# A minibinder against a DUF6916 domain-containing protein

The target was a DUF6916 domain-containing protein from Alcanivoracaceae, or possibly one domain of it, with this sequence: MMVTLEQWKNCEGQVFTLEDGSTLTLAEVSVPSMAEGWECFSLLFAGNQQREQGTVAMRHDAAGELTVFLVPLGPLGSNDGTCYFEAVFNRQVANS

The starting design was a 64-residue minibinder: SSPIEQAVQANIAIARRQVAALKGIKEKDVTVEQIKEKIKVNPNYRNMYEQFPDLFDKELKKLQ

Here is the predicted structure of the unmutated complex.
């Protein structure tokens, strides 16, 4: 079960539903660096509930069911109750 | 710096920010040991750390 970087980029701005019925919006997909044979990127999710760091199960019509390890970043300067969460991916993609 | 070095540097910076956010402290107050612990055990970083442990350790020493 693997959602590609391109699939994540296509889901930017879209809403993911968690197992507890709450939602997170994928606010940003960032690619801080490209290394040969590696996919290195981060996802920023926005939600309205505080959460501890951990793995969550989520689903989306296009991405299916998946698990993501989220790290809470707090409001990041927002004043509207938004809480941000970050997922980081580092995975090998080449097999030559 | 090489593309792999850039990826390691980026992961360290992200891990430092995440530790700071989790502990409610400033990034400058995050210790190298806290960053290394996060990188070694967190599933988001562990696979790259296992491939390039010496490079991670080298880059982490620059923060001390």
């Amino acid at each position: 079960m693997m959602v590609t970087l391109e699939q994540w980029k296509n889901c930017e701005g879209q809403v993911f539903t968690l197992e507890d019925g709450s939602t997170l919006t994928l606010a940003e997909v960032s690619v801080p660096s490209m290394a040969e044979g590696w996919e290195c990127f981060s996802l920023l999710f926005a939600g309205n509930q505080q959460r501890e760091q951990g793995t969550v199960a989520m689903r989306h019509d296009a991405a299916g069911e998946l698990t993501v390890f989220l790290v809470p970043l707090g409001p990041l300067g927002s004043n509207d109750g938004t809480c941000y969460f970050e997922a980081v991916f580092n995975r090998q993609v080449a097999n030559s | 710096s090489s593309p792999i070095e850039q990826a390691v540097q980026a992961n360290i910076a992200i891990a430092r920010r995440q530790v700071a956010a989790l502990k409610g402290i400033k990034e400058k107050d995050v210790t190298v040991e806290q960053i290394k612990e996060k990188i070694k055990v967190n599933p988001n970083y562990r696979n790259m750390y296992e491939q390039f442990p010496d490079l991670f350790d080298k880059e982490l020493k620059k923060l001390q």

The site lay across the target's strands and neighbouring loops. Binder helix 1 ran from the target loop bearing Pro32 and Ala35, past Glu86, to a hydrophobic stretch formed by Val71, Pro72 and Leu73. Helix 2 reached target Gln53, and helix 3 lay against target Val88, Asn90, Cys40 and Trp38.

All the structures and binding outcomes described here were predicted computationally, and none was measured. Each variant was made from, and compared with, the best design up to that point, called the parent sequence. Every swap was in the binder.

## Helix 1 and the flanking contacts

The first variant, Ile4Val + Gln18Ser, ranked lower than the starting design. In helix 1, Ile4 had rested on target Ala35, while Gln18 had lain against target Val71 and hydrogen-bonded to Glu86. Both replacements were shorter, and serine probably lacked the reach to serve those strand residues. The variant could not be placed reliably on the target, however, so its contacts were unknown.

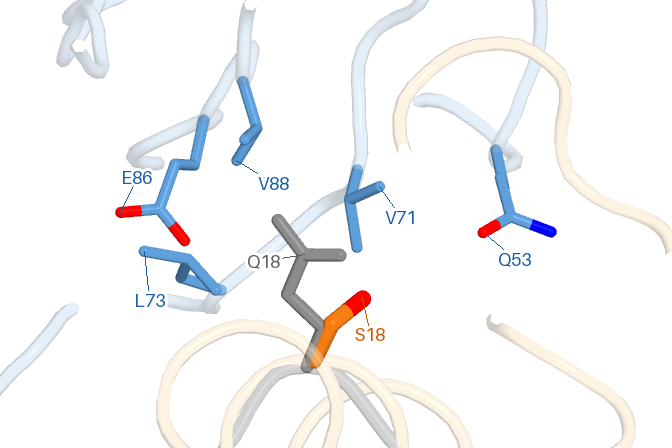
Gln18Ser, overlaid on the parent's pose, with the old side chain gray, the new one orange, and target Gln53, Val71, Leu73, Glu86 and Val88 blue. Here and below, any dashes link polar atoms that lie close in one sampled model; the text follows the consensus of the predictions, so the two can differ.

Leu22His + Asn42Ile + Met48Thr was predicted to be very harmful. Binder Leu22 had nestled against target Gln53, Val71 and Pro72, and Met48 in helix 3 against target Trp38, Cys40 and Asn90. The loop residue Asn42 had only grazed the target. No dependable binding mode emerged, plausibly because well-seated hydrophobic side chains had given way to more polar ones.

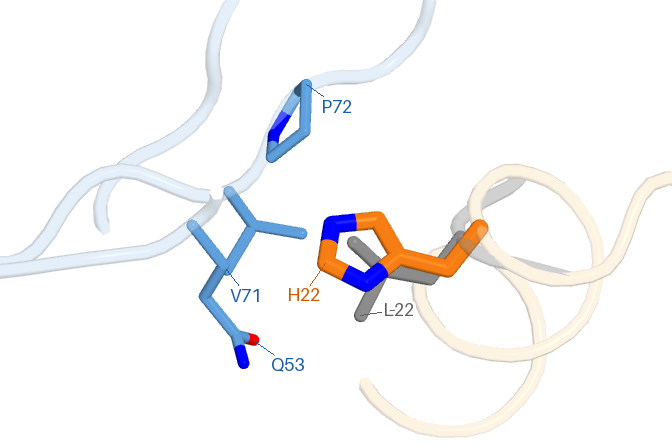
Leu22His, superimposed on the parent's pose beside target Gln53, Val71 and Pro72.

Arg17Ile + Pro43Lys also ranked far lower, with no settled position on the target. Isoleucine could not form the salt bridge that binder Arg17 had made with target Glu86. Pro43 had no consistent contact, but proline often suits the start of a helix, and it may have shaped the entry into helix 3. Either swap could have been responsible.

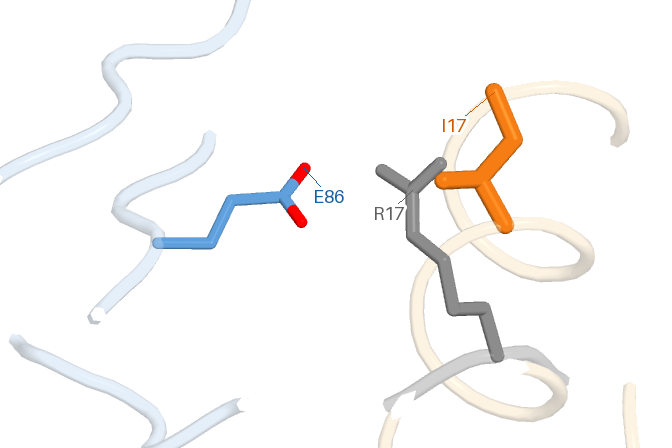
Arg17Ile, shown with target Glu86.

Ile4Trp + Gln18Gly + Pro43Leu was expected to hurt badly. Glycine removed the side chain that had met target Val71 and Glu86, and may also have loosened the middle of helix 1. Meanwhile, a bulky ring replaced the isoleucine beside target Ala35, and helix 3 again lost its proline. The complex was too uncertain to separate these effects.

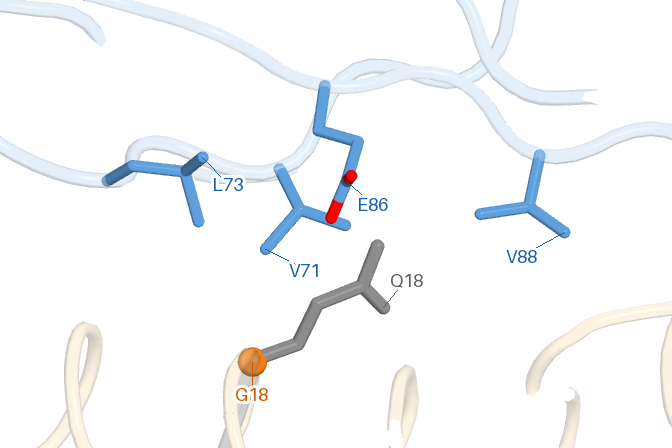
Gln18Gly, laid onto the parent's pose near target Val71, Leu73, Glu86 and Val88.

With Ile4Gln + Arg17Lys + Gln51Glu, the design again ranked far below the parent sequence. The original residues had touched target Ala35, Glu86 and Trp38, respectively. Lysine preserved the positive charge, but position 4 became polar and position 51 brought an acid to an aromatic contact. No convincing pose was available to show which mattered, and the starting design remained the parent sequence.

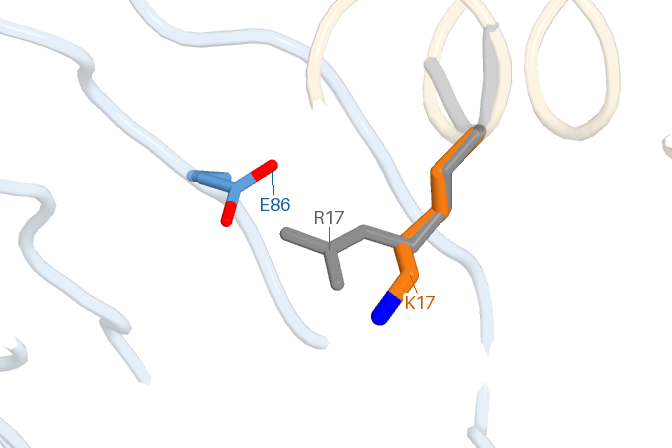
Arg17Lys, overlaid on the parent's pose next to target Glu86.

## Helix 3 against target Asn90 and Trp38

The single swap Asn44Gly ranked far higher and was carried forward. Near the start of helix 3, Asn44 had leaned on target Val88 and hydrogen-bonded to its backbone. Glycine gave up those contacts, kept the hydrogen bond from its own backbone to target Asn90, and added a direct backbone-to-backbone bond with that residue. Removing the side chain probably let the helix settle closer to the strand. Elsewhere, binder Gln51 reached target Gln92, while binder Ile4 left target Ala35.

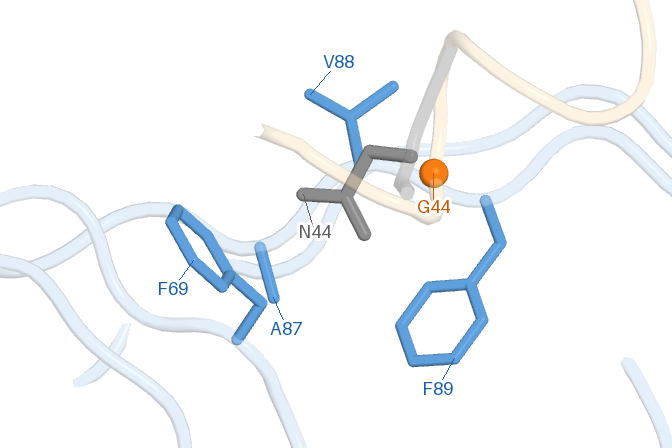
Asn44Gly, with target Phe69, Ala87, Val88 and Phe89.

Glu33Ala + Gln51His + Phe52Leu was predicted to be helpful and became the new parent sequence. His51 stayed against target Trp38 and Gln92 and added a hydrogen bond to Gln92, a natural role for a flat ring with polar nitrogens. Leu52, in the following loop, kept the contact with target Trp38, whereas position 33 in helix 2 had no persistent partner before or after. Binder Ile4 also settled against target Ala35 and Trp38, and binder Met48 against target Cys40. The histidine offered an attractive explanation, but its effect was not isolated.

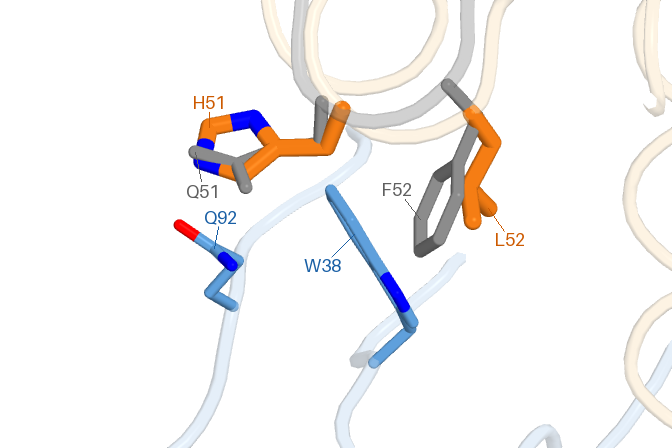
Gln51His and Phe52Leu, beside target Trp38 and Gln92.

## The target surface from Phe69 to Pro75

Ala21Trp ranked lower despite making more contact. In helix 1, the alanine had simply rested on target Leu73. Tryptophan spread across target Pro72, Leu73, Gly74 and Pro75 and hydrogen-bonded to the Pro72 backbone, while the backbone of binder Ala7 gained a bond to target Ser33. These contacts did not explain the decline, though accommodating so large a ring may have carried a cost.

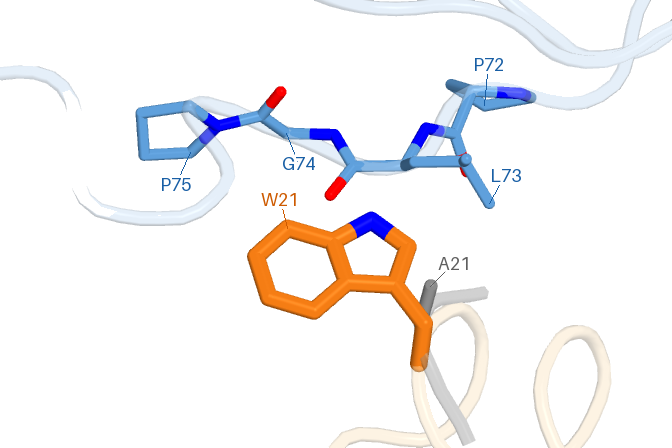
Ala21Trp, with target Pro72, Leu73, Gly74 and Pro75.

Ala21Gln + Pro43Tyr + Asn47Leu was predicted to be strongly harmful. Gln21 stayed on target Leu73, and Tyr43 on target Phe69, where the proline had by now come to rest. Each also hydrogen-bonded to its partner's backbone. Leu47 lay against target Trp38, which the asparagine had only brushed. Nothing in these contacts accounted for the drop. Losing the proline's restraint on helix 3 was one possibility, since the earlier variants lacking it had also fared poorly.

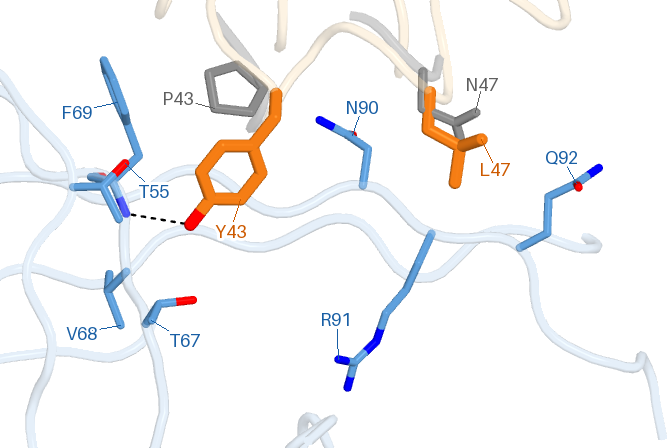
Pro43Tyr and Asn47Leu, among target Thr55, Thr67, Val68, Phe69, Asn90, Arg91 and Gln92.

## The middle of helix 3

Asn47Glu was predicted to be harmless, but brought no clear gain and was not kept. Binder Asn47 had skimmed target Trp38, Asn90 and Gln92. The longer glutamate lay along Trp38 and hydrogen-bonded to the backbone of Gln92. The cost of drawing a charged group partly out of water may have cancelled any benefit.

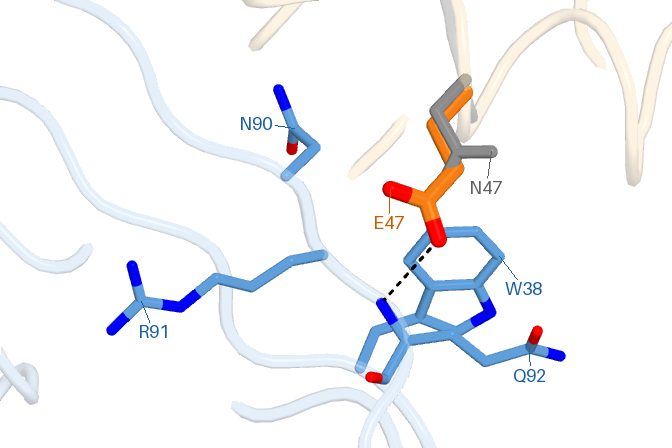
Asn47Glu, near target Trp38, Asn90, Arg91 and Gln92.

One residue along, Met48Glu ranked far lower. Methionine had fitted against target Trp38, Cys40 and Asn90, and glutamate kept Trp38 and Asn90 but lost the cysteine. A flexible, nonpolar side chain suits a surface made of an indole ring and a sulfur atom, so the likely penalty was placing a carboxylate there with no charged partner. That reading also fitted the earlier variant containing Met48Thr.

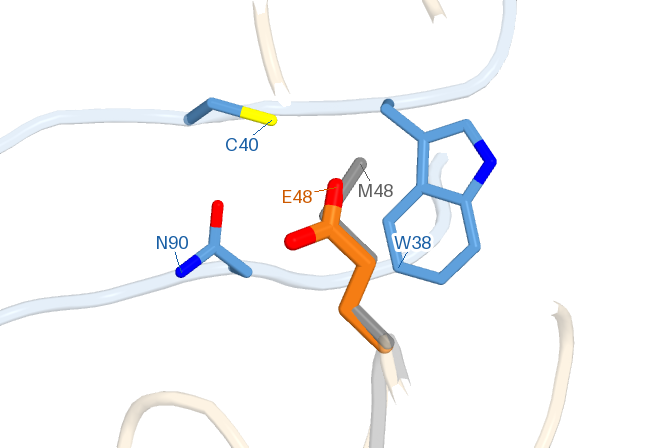
Met48Glu, with target Trp38, Cys40 and Asn90.

## Around target Gln53, Val88 and Glu86

Lys38Gln + Tyr45Ile was expected to help, and both swaps entered the parent sequence. Gln38 in helix 2 preserved the hydrogen bond to target Gln53, and Ile45 in helix 3 took over the tyrosine's place on target Val88. The differences appeared elsewhere: binder Val41 met target Phe69, and binder Asn47 bonded to the backbone of target Asn90. In exchange, binder Ile4 lost target Ala35 and Trp38, and binder Met48 lost target Cys40. The more compact side chains may have let the helices reseat, though neither swap could be credited alone.

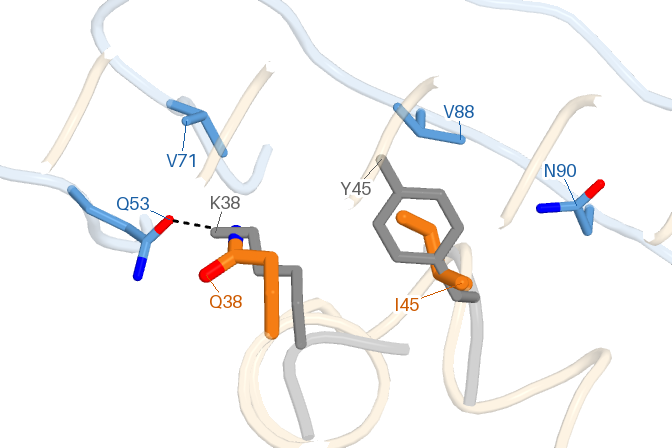
Lys38Gln and Tyr45Ile, with target Gln53, Val71, Val88 and Asn90.

Arg17Lys + Ile45Leu + Leu52Glu ranked about level with the parent sequence and was set aside. Lys17 maintained the salt bridge to target Glu86. Leu45 made only glancing contact with target Val88 and Asn90, Glu52 came away from target Trp38, and binder Val41 lost target Phe69. The thinner packing cost surprisingly little, suggesting some latitude at these positions. Lysine at 17, earlier part of a much lower-ranked variant, was tolerated in this setting.

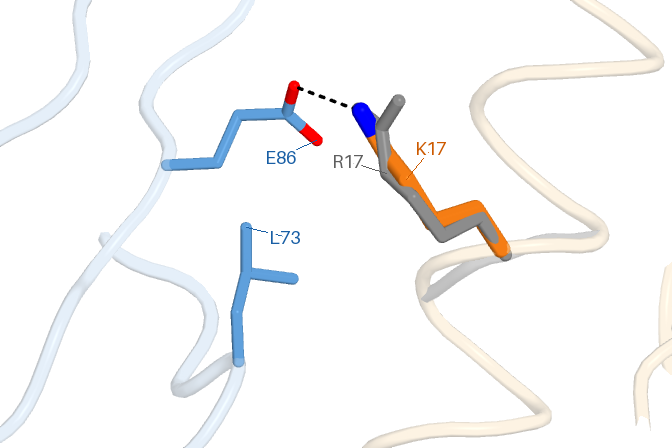
Arg17Lys, beside target Leu73 and Glu86.

Ala10Ile + Arg17Met likewise made little predicted difference and was not adopted. In helix 1, Ile10 pressed against target Pro32 and Ser33, which alanine had scarcely reached. Met17 traded the salt bridge with target Glu86 for a hydrophobic contact with Leu73. Either the salt bridge was worth little here, or the new packing made up for it.

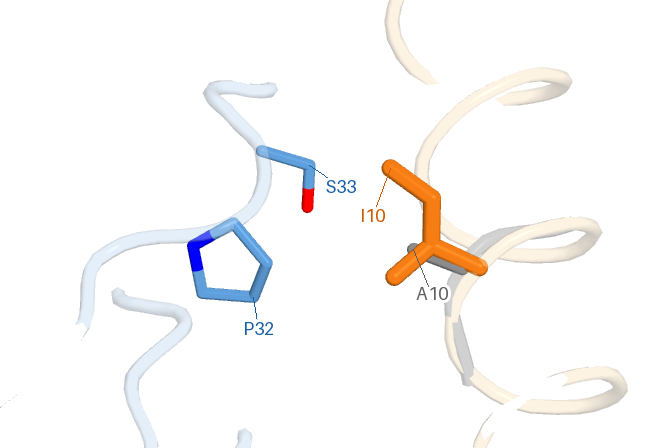
Ala10Ile, next to target Pro32 and Ser33.

Gln6Lys + Ile14Lys was expected neither to help nor to hurt, so the parent sequence stood. Position 6 lost its faint contact with target Ser33. Further along helix 1, Ile14 had only grazed the target, whereas Lys14 formed a salt bridge with target Glu86, hydrogen-bonded to Ser42 and lay across Val88. Binder Pro3 and Ile4 also met target Ala35, with Ile4 reaching target Trp38. The new polar bonds may only have repaid the cost of taking lysine out of water.

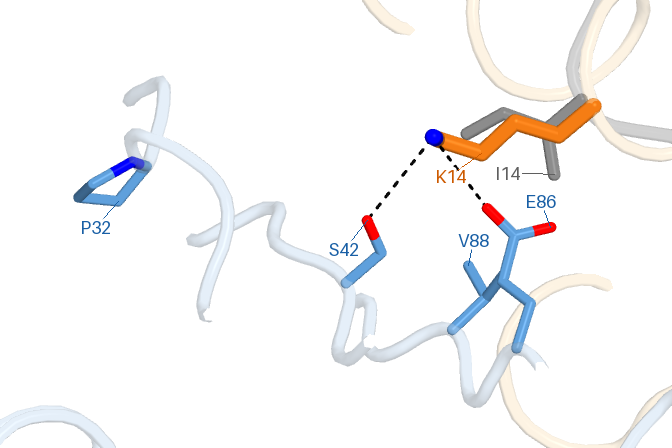
Ile14Lys, among target Pro32, Ser42, Glu86 and Val88.

## The aromatic contacts at target Trp38 and Phe69

His51Trp left the ranking about where it was and was not retained. Like histidine, tryptophan sat against target Trp38 and Gln92 and hydrogen-bonded to Gln92. Both offer a flat ring with a nitrogen able to donate a hydrogen bond, and the extra bulk apparently added little at this end of helix 3.

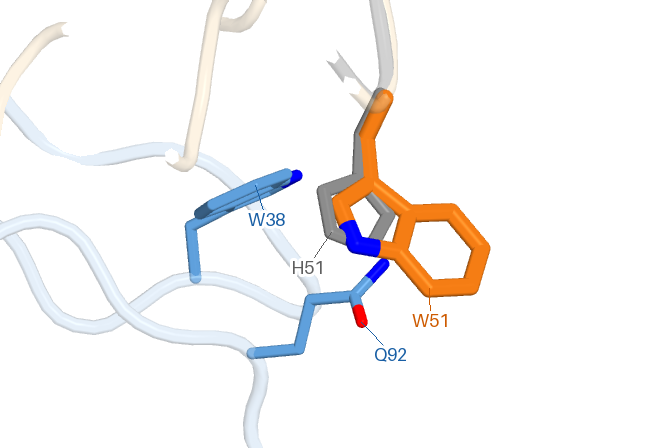
His51Trp, with target Trp38 and Gln92.

Ile14Lys + Val41Ala + Asn42Asp was predicted to be very harmful, and the binder had no reliable placement. Val41 at the end of helix 2 and Asn42 in the next loop had both rested on target Phe69. Because Lys14 had been tolerated alongside Gln6Lys, suspicion fell on trimming the valine and putting a negative charge beside that aromatic ring. Their separate effects remained unknown.

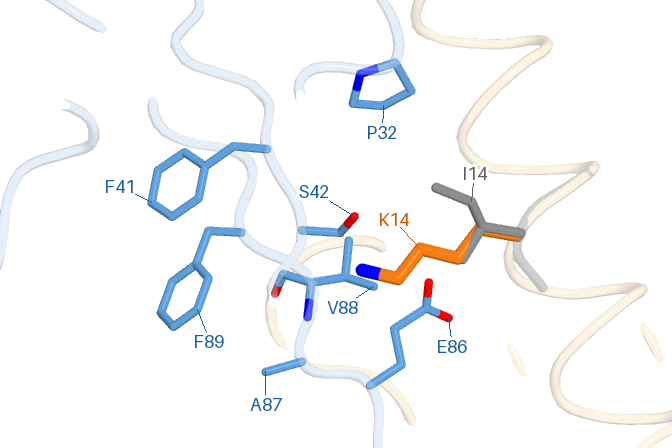
Ile14Lys, superimposed on the parent's pose with target Pro32, Phe41, Ser42 and Glu86 through Phe89.

## What the target asked of a binder

The best design overall was the variant that introduced Lys38Gln + Tyr45Ile. It carried Glu33Ala + Lys38Gln + Asn44Gly + Tyr45Ile + Gln51His + Phe52Leu, ranked far above the start and had a confidently predicted interface.

Its sequence was: SSPIEQAVQANIAIARRQVAALKGIKEKDVTVAQIKEQIKVNPGIRNMYEHLPDLFDKELKKLQ

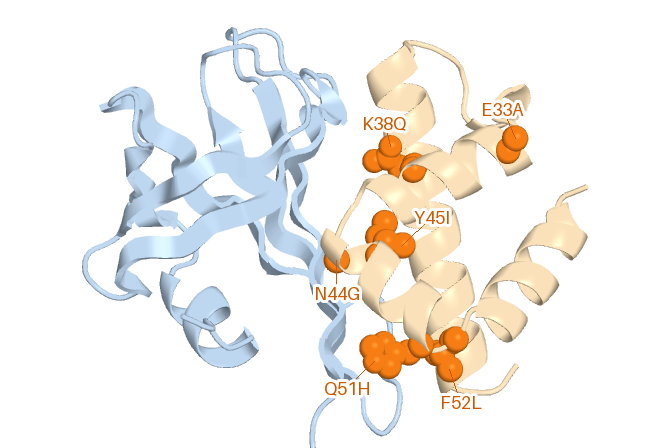
The whole final complex, with the target pale blue, the binder pale orange and the side chains that differ from the start as orange spheres.

The predictions favored, above all, a close fit of helix 3 against the target strand bearing Val88 and Asn90. The clearest evidence came from single swaps: glycine far outranked asparagine at binder position 44, where the backbone bonded to target Asn90, and methionine far outranked glutamate at 48, beside target Trp38. Around these, the favored design had isoleucine at 45 on target Val88, glutamine at 38 bonding to target Gln53, and a hydrogen-bonding ring at 51, where histidine and tryptophan served about equally.

The rest of the modelled interface relied on binder Val41, Asn42 and Pro43 around target Phe69, and on helix 1. There, Asn11 and Gln18 supplied hydrogen bonds to target Asn90 and Glu86, while a small Ala21 and a nonpolar Leu22 covered target Val71 through Leu73. Binder positions 10, 14, 17, 47 and 52 each accepted quite different chemistry in at least one setting.

The predictions argued against an acid at 48 and a bulky ring at 21. Less directly, through combined swaps, they discouraged shortening Gln18, making position 22 polar, or disturbing residues 41 to 43. They favored a close backbone approach flanked by compact, uncharged packing, and often gave no reward for simply adding contacts.